# A nanobody against a helical face of Turicibacter ferredoxin

The starting design was a 112-residue nanobody set against a largely helical surface of a ferredoxin from Turicibacter. All structures and binding effects described here were computed, and none was measured.

Target sequence: MSTRYQECVDECLACMKACNFCFNACLIDDHMEPFAHCIHLTKDCADICSFVAKALSSQTNFKNQLCQVCAEICRVCSVECMKHAHTYQHCLRCAQACESCAIACDKVLEVY

Starting nanobody sequence: EVQLVESGGGLVQAGGSLRLSCVASGITFGNNMMAWYRQPPGNERDWVATIVGELTGYADSVKGRFTVSRDNAKNTLYLQMNSLEPEDTATYYCWDVESEIWGQGTLVTVSS

Backbone model:
């Protein structure tokens, strides 16, 4: 597996972990209403990142479609997390991880 | 080394418009995530807007009045501020999310 695919796998795994941590932190906050969109998007982002990491590691025939969707979901998630990033460190780290993952997915797409 | 320099601030009457610029060096613009924050006098720094790729997000207090954009060829981030209100008075900062580097800020004063 090429270095670019391995980097994408690594970034997807890091993003999955950051999104799951942020998901749980937002969910247990006593004032969940401001985080409703963040909760939904971090869950979706963690799920797609986990799937893409698995699929790329097993040399999927659908890498272009999966990386495109993953990058799009990661960007939407990162913008939502930025709404809270100035106050909540887990949101900032999630936004950063989503940005890095989206960039790594873009690099896989550019090769083809 | 990453450097961010904001400009375009000044005194404007309520209802007026300003366009802020943030010129970046040491980073390559593209799909990277950048944000605008503001610090009203005597208050904490508040999130204003984020851009990642072509996706944008805004604080509720500025939605519909402010537009974030960038020119990747000029390594410049913009904030177009319309229908300014006295409550928009603040020092405005650009932020590179990955490096966590702030600019020095540009003061916007909105008079009634």

Residues are numbered sequentially along each chain, without an antibody numbering scheme.

The nanobody's Met33, Tyr37, Thr50 and Val97 gathered around target Met82. In CDR2, Val52 and Leu55 lay against target Arg75, while framework Trp47 rested on target Lys83. In CDR1, Asn31 formed a hydrogen bond with target Asp106. CDR3 placed Glu98 near target Glu99 and paired Glu100 with target Arg93.

Each design was made from, and compared with, the best one so far, called the baseline.

## Glycine in place of Asn31

In this binder, glycine in place of Asn31 left predicted binding about the same. The hydrogen bond to target Asp106 disappeared, and glycine only grazed target Glu99 and Ile103. That bond apparently contributed little. The baseline was kept.

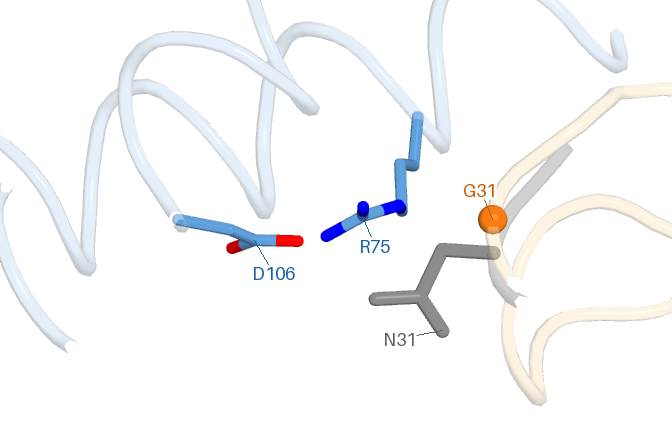
Glycine in place of Asn31 near target Arg75 and Asp106, with the old side chain gray, the new residue orange and the target's residues blue. These views use one predicted model apiece and draw its polar contacts as dashes; the text follows the consensus of the predictions, so the two can differ.

## Aspartate in place of Glu100

Aspartate in place of Glu100 was expected to weaken binding greatly. Glutamate had formed a salt bridge with target Arg93 and a hydrogen bond with target Gln96, whereas the variant had no reliable pose. Aspartate keeps the charge but is one carbon shorter, which suggested that reach mattered here. The mutation was dropped.

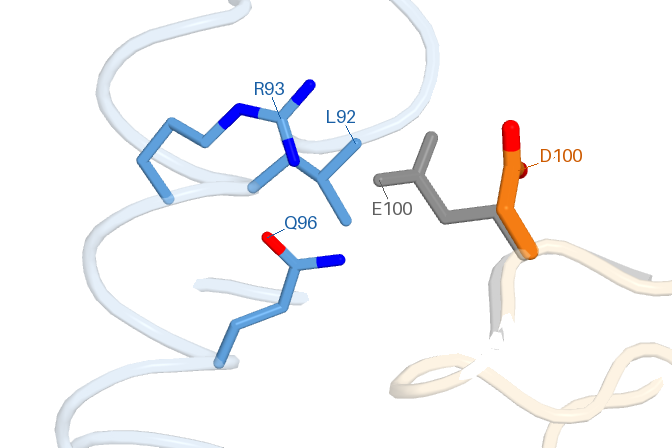
Aspartate in place of Glu100, overlaid on the baseline pose, with target Leu92, Arg93 and Gln96.

## Arginine, isoleucine and valine in place of Asn31, Thr50 and Glu100

With arginine in place of Asn31, isoleucine in place of Thr50 and valine in place of Glu100, predicted binding weakened sharply. No dependable complex emerged, and the set was discarded. Valine could not replace glutamate's polar bonds to target Arg93 and Gln96, a plausible cause, although the three mutations were not separated here.

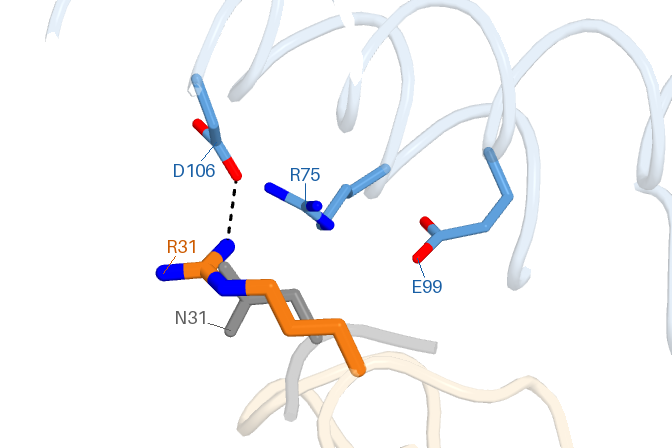
Arginine in place of Asn31, with target Arg75, Glu99 and Asp106.

## Glycine in place of Val97

In this binder, glycine in place of Val97 greatly reduced predicted binding. Valine had packed against target Met82 while its backbone bonded to target Gln96. The variant could not be placed with confidence. Glycine removes the nonpolar side chain and frees the backbone, so it may have undermined both contacts. Val97 stayed.

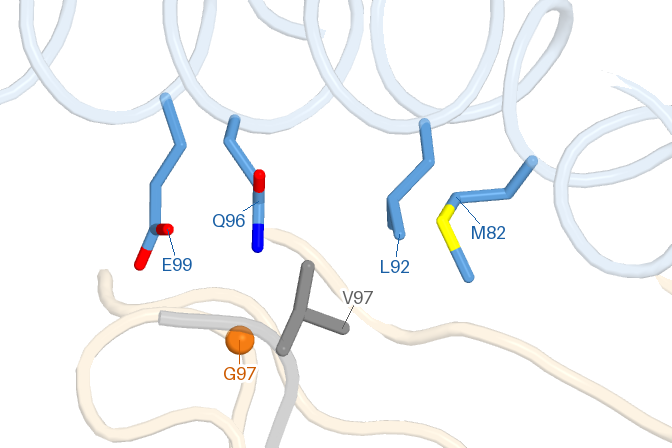
Glycine in place of Val97, with target Met82, Leu92, Gln96 and Glu99.

## Asparagine in place of Val52

Asparagine in place of Val52 was expected to leave binding much as it was. Like valine, it lay against target Arg75, and it added hydrogen bonds to that residue and target Ser78. Polar groups give up bonds to water on entering an interface, which may have cancelled the gain. Valine was retained.

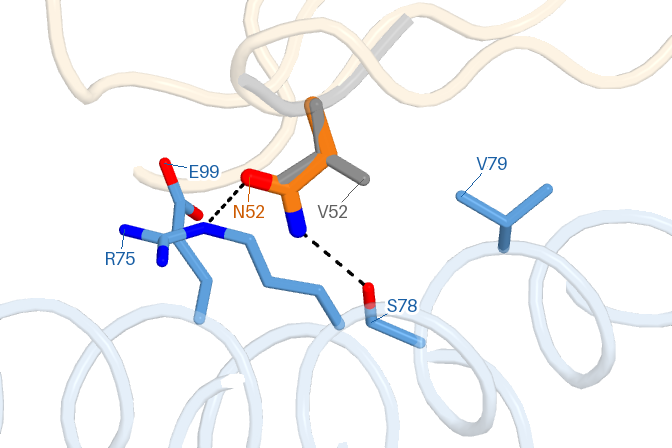
Asparagine in place of Val52, with target Arg75, Ser78, Val79 and Glu99.

## Tryptophan in place of Asn31

With tryptophan in place of Asn31, predicted binding weakened. The ring packed against target Arg75 and Ile103, and the hydrogen bond to target Asp106 was lost. Glycine had shed that bond without harm, so a bulky ring in charged surroundings was the likelier problem. The mutation was not kept.

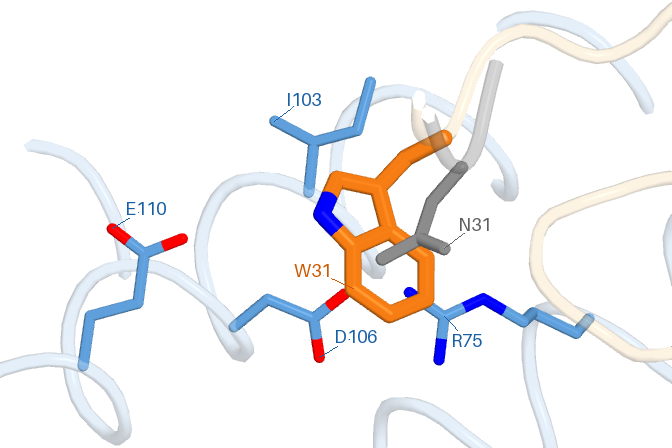
Tryptophan in place of Asn31, with target Arg75, Ile103, Asp106 and Glu110.

## Arginine in place of Asn31

In this binder, arginine in place of Asn31 scarcely altered predicted binding. It turned the hydrogen bond with target Asp106 into a salt bridge and touched target Tyr112, but also brought positive charge close to target Arg75. Attraction and repulsion may have balanced, and the baseline stood. The result also suggested that the earlier triple mutant had suffered from its changes at binder position 50 or 100.

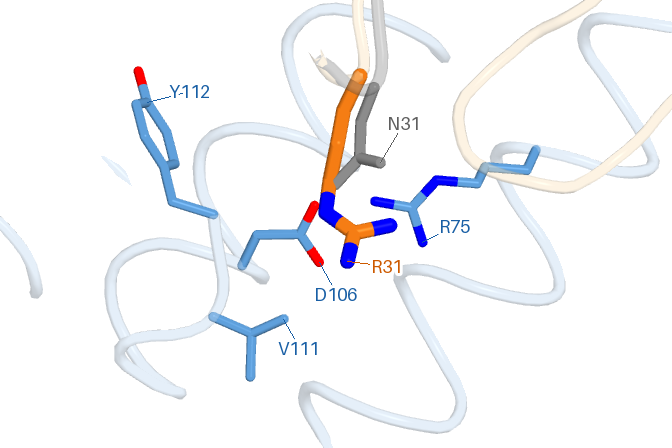
Arginine in place of Asn31, with target Arg75, Asp106, Val111 and Tyr112.

## Phenylalanine, aspartate and tryptophan in place of Thr50, Val52 and Glu100

Phenylalanine in place of Thr50, aspartate in place of Val52 and tryptophan in place of Glu100 were together expected to weaken binding severely. The design had no trustworthy pose and was set aside. Crowding at target Met82 or loss of the salt bridge to target Arg93 could have contributed, but no single mutation could be blamed.

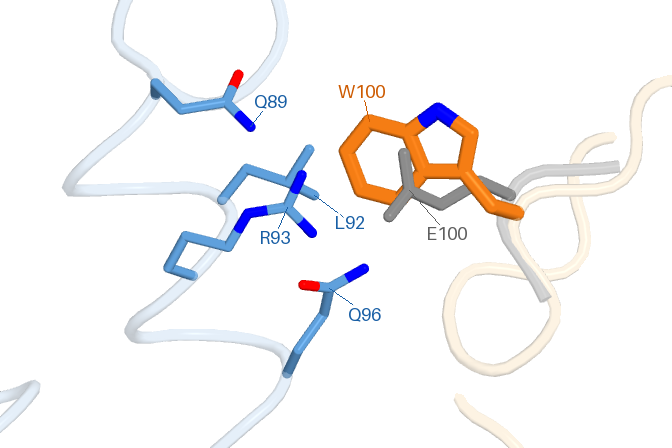
Tryptophan in place of Glu100, overlaid on the baseline pose, with target Gln89, Leu92, Arg93 and Gln96.

## Arginine in place of Gly57

With arginine in place of Gly57, predicted binding fell steeply. This CDR2 glycine had only brushed target Val79, and the variant's placement was uncertain. So light a contact did not explain the loss, though the site may have lacked room for a long, charged side chain. Glycine remained.

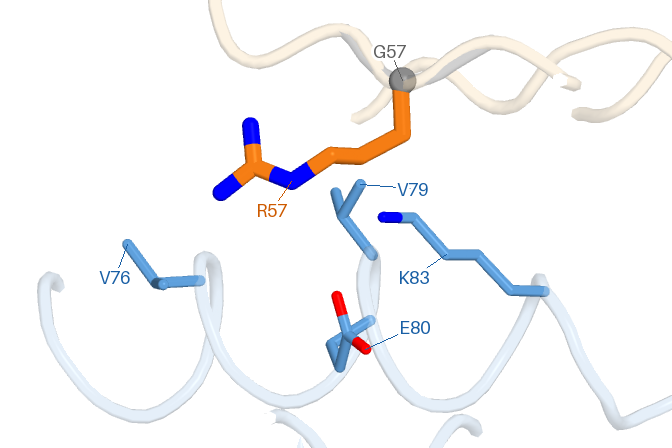
Arginine in place of Gly57, overlaid on the baseline pose, with target Val76, Val79, Glu80 and Lys83.

## Arginine, leucine and isoleucine in place of Asn32, Met33 and Thr56

In this binder, arginine in place of Asn32, leucine in place of Met33 and isoleucine in place of Thr56 boosted predicted binding. All three entered the new baseline.

Leucine preserved methionine's packing against target Ser78, Met82, Ala95 and Glu99, along with the backbone hydrogen bond to that glutamate. Arg32, like the asparagine before it, only skimmed target Glu99, and binder position 56 made no lasting contact in either form. Elsewhere, the binder's Thr50 gained packing against target Val79, while its Asn31 lost the bond to target Asp106. These small shifts neither clearly explained the gain nor tied it to one mutation.

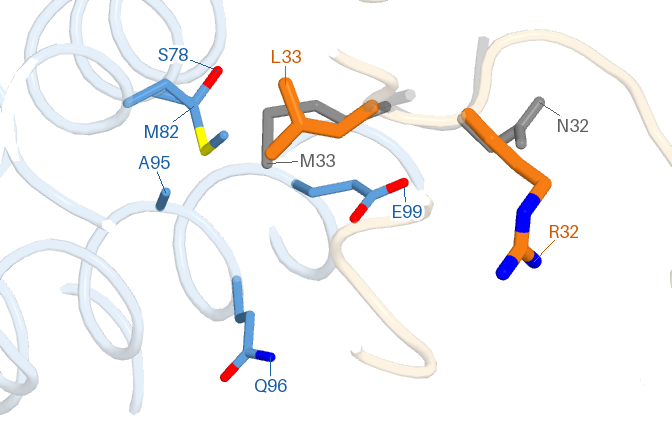
Leucine in place of Met33 and arginine in place of Asn32, with target Ser78, Met82, Ala95, Gln96 and Glu99.

## Asparagine in place of Leu33

Asparagine in place of Leu33 was expected to weaken binding greatly. It kept the backbone bond to target Glu99 and formed a hydrogen bond with target Ser78, but lost leucine's packing, including that against target Met82 and Ala95. A polar bond was apparently a poor substitute for filling this pocket. Leucine stayed.

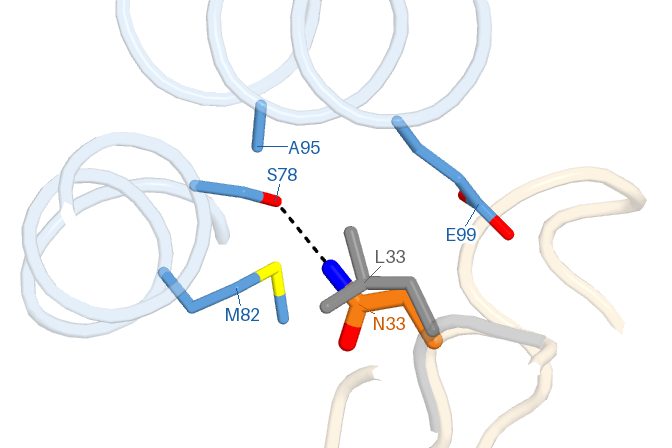
Asparagine in place of Leu33, with target Ser78, Met82, Ala95 and Glu99.

## Phenylalanine in place of Leu33

With phenylalanine in place of Leu33, predicted binding dropped sharply. No convincing pose was found, and the mutation was discarded. Nonpolar character alone seemed insufficient: the rigid ring was probably too large for the space between target Ser78, Met82, Ala95 and Glu99.

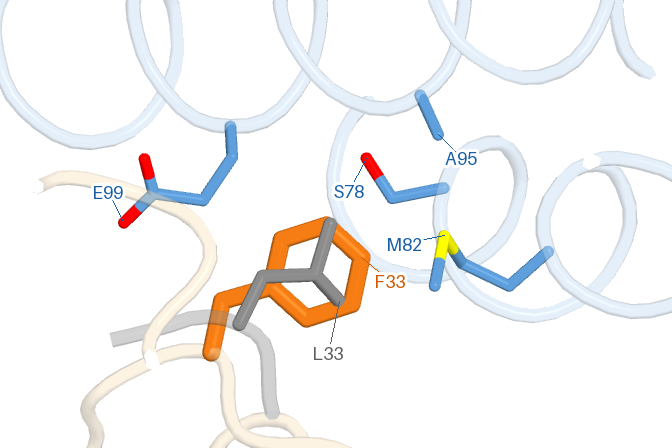
Phenylalanine in place of Leu33, with target Ser78, Met82, Ala95 and Glu99.

## Glutamine in place of Glu98

In this binder, glutamine in place of Glu98 boosted predicted binding. The CDR3 glutamate had held a negative charge close to target Glu99. Glutamine, similar in size but neutral and able to donate hydrogen bonds, bonded to target Glu99, Ser100 and the backbone of target Gln96. Trading repulsion for these bonds probably accounted for the gain, and Gln98 joined the baseline.

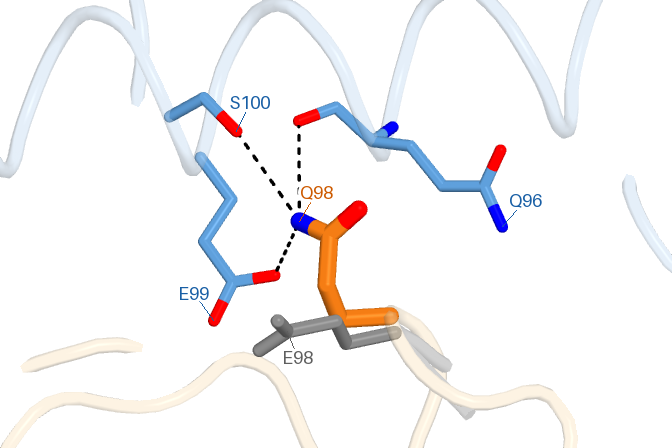
Glutamine in place of Glu98, with target Gln96, Glu99 and Ser100.

## Proline, valine and aspartate in place of Leu33, Gly57 and Glu100

Proline in place of Leu33, valine in place of Gly57 and aspartate in place of Glu100 were expected to weaken binding severely. The design lacked a reliable pose and was dropped. Proline has no backbone NH to offer target Glu99, valine added bulk near target Val79, and the aspartate had already fared badly alone. Their separate shares remained unknown.

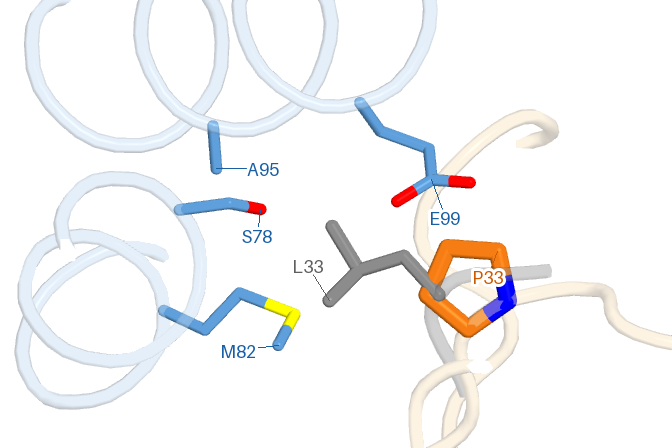
Proline in place of Leu33, with target Ser78, Met82, Ala95 and Glu99.

## Isoleucine in place of Leu33

With isoleucine in place of Leu33, predicted binding weakened. Contacts with target Met82, Ala95 and Glu99 survived, but packing against target Ser78 was lost, as was that between binder Thr50 and target Val79. Isoleucine branches closer to the backbone than leucine and apparently filled the pocket less well. Leucine was retained.

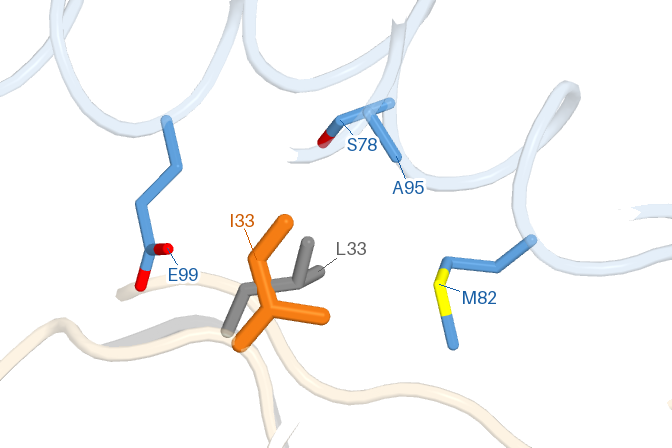
Isoleucine in place of Leu33, with target Ser78, Met82, Ala95 and Glu99.

## Tyrosine, tryptophan and aspartate in place of Arg32, Leu55 and Trp95

In this binder, tyrosine in place of Arg32, tryptophan in place of Leu55 and aspartate in place of Trp95 greatly reduced predicted binding. The pose was uncertain, and none was kept. Leu55 had fitted against target Arg75, Val76 and Val79, while Trp95 had covered target Met82 and Leu92. Extra bulk at the first patch or charge at the second could have been responsible, but neither was tested alone.

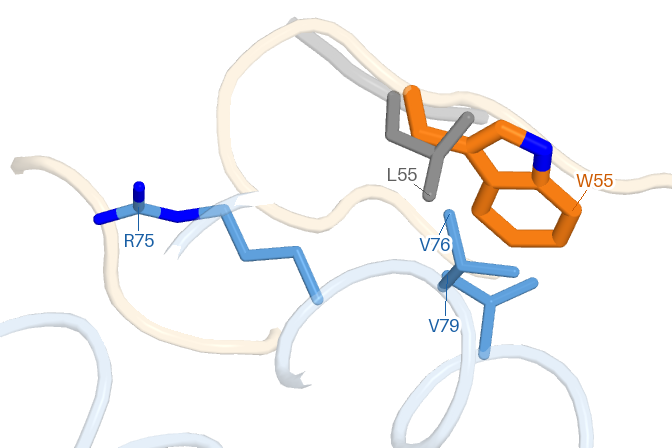
Tryptophan in place of Leu55, overlaid on the baseline pose, with target Arg75, Val76 and Val79.

## Lysine in place of Asn31

Lysine in place of Asn31 was expected to improve binding, and it entered the baseline. Asparagine by then made only glancing contact with target Arg75 and Asp106. Lysine formed a salt bridge with that aspartate, which apparently outweighed repulsion from the arginine. Arginine at this binder position had made the same bridge without benefit. Lysine's smaller charged tip may have fitted better, but the two were tested on different baselines.

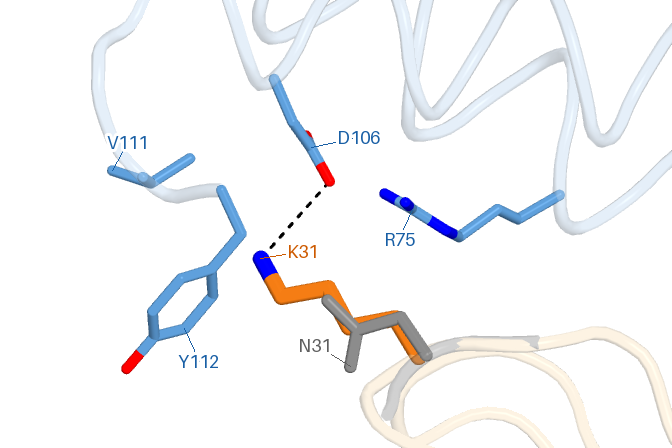
Lysine in place of Asn31, with target Arg75, Asp106, Val111 and Tyr112.

## Asparagine, tyrosine and leucine in place of Arg32, Val52 and Gln98

With asparagine in place of Arg32, tyrosine in place of Val52 and leucine in place of Gln98, predicted binding weakened. Binder position 32 still scarcely met target Glu99. Tyrosine extended the packing from target Arg75 to target Ser78, Val79 and Glu99, while binder Leu33 lost contact with that serine. Leu98 lay against target Gln96 and Glu99 but could not reproduce glutamine's hydrogen bonds. Either loss might have outweighed the added packing, and the baseline stood.

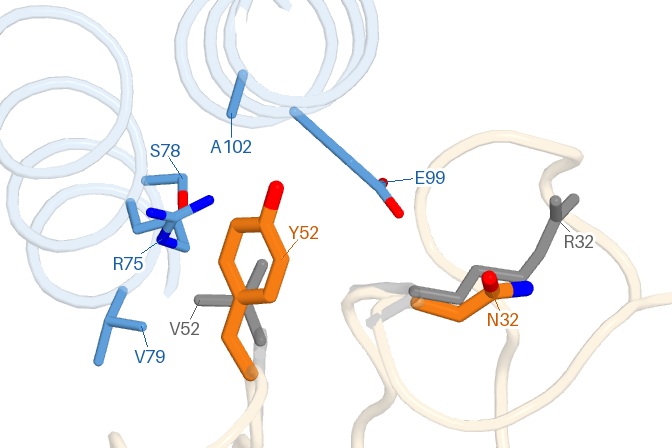
Tyrosine in place of Val52 and asparagine in place of Arg32, with target Arg75, Ser78, Val79, Glu99 and Ala102.

## The resulting design

The best design carried Lys31, Arg32, Leu33, Ile56 and Gln98. It was predicted to bind far better than the starting nanobody, with a confidently modelled interface.

Final nanobody sequence: EVQLVESGGGLVQAGGSLRLSCVASGITFGKRLMAWYRQPPGNERDWVATIVGELIGYADSVKGRFTVSRDNAKNTLYLQMNSLEPEDTATYYCWDVQSEIWGQGTLVTVSS

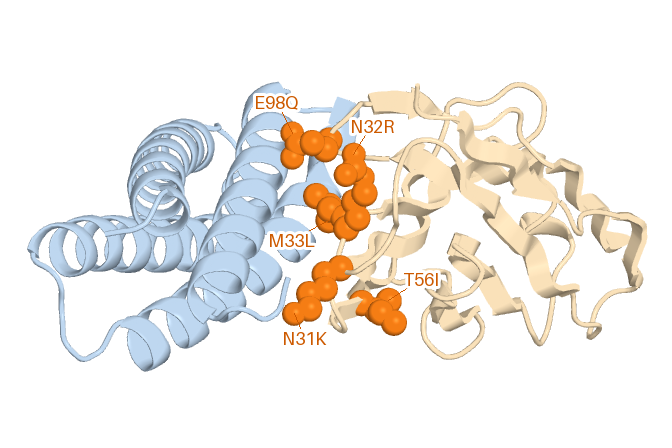
The whole final complex, with the target pale blue, the binder pale orange and the side chains that differ from the start as orange spheres.

## What this target wants from a binder

The predictions favored a closely fitted nonpolar centre around target Met82. Binder position 33 was best served by leucine or methionine, and Val97 supplied both packing and a backbone bond. The binder's Thr50, Trp95 and Leu55 continued the packing over target Met82, Leu92 and Val79, although their individual contributions were not isolated.

Around that centre, the predictions favored matched polar partners: lysine at binder position 31 for target Asp106, neutral glutamine at 98 for target Glu99 and its neighbours, and the full reach of glutamate at 100 for target Arg93 and Gln96. Binder position 52 accepted either valine or asparagine.

They disfavored asparagine, phenylalanine or isoleucine at binder position 33, tryptophan at 31, arginine in place of Gly57, glycine at 97, negative charge at 98 and a shorter acid at 100. Added contacts alone did not ensure better predicted binding, which appeared to depend on side chains whose shape and charge suited the site.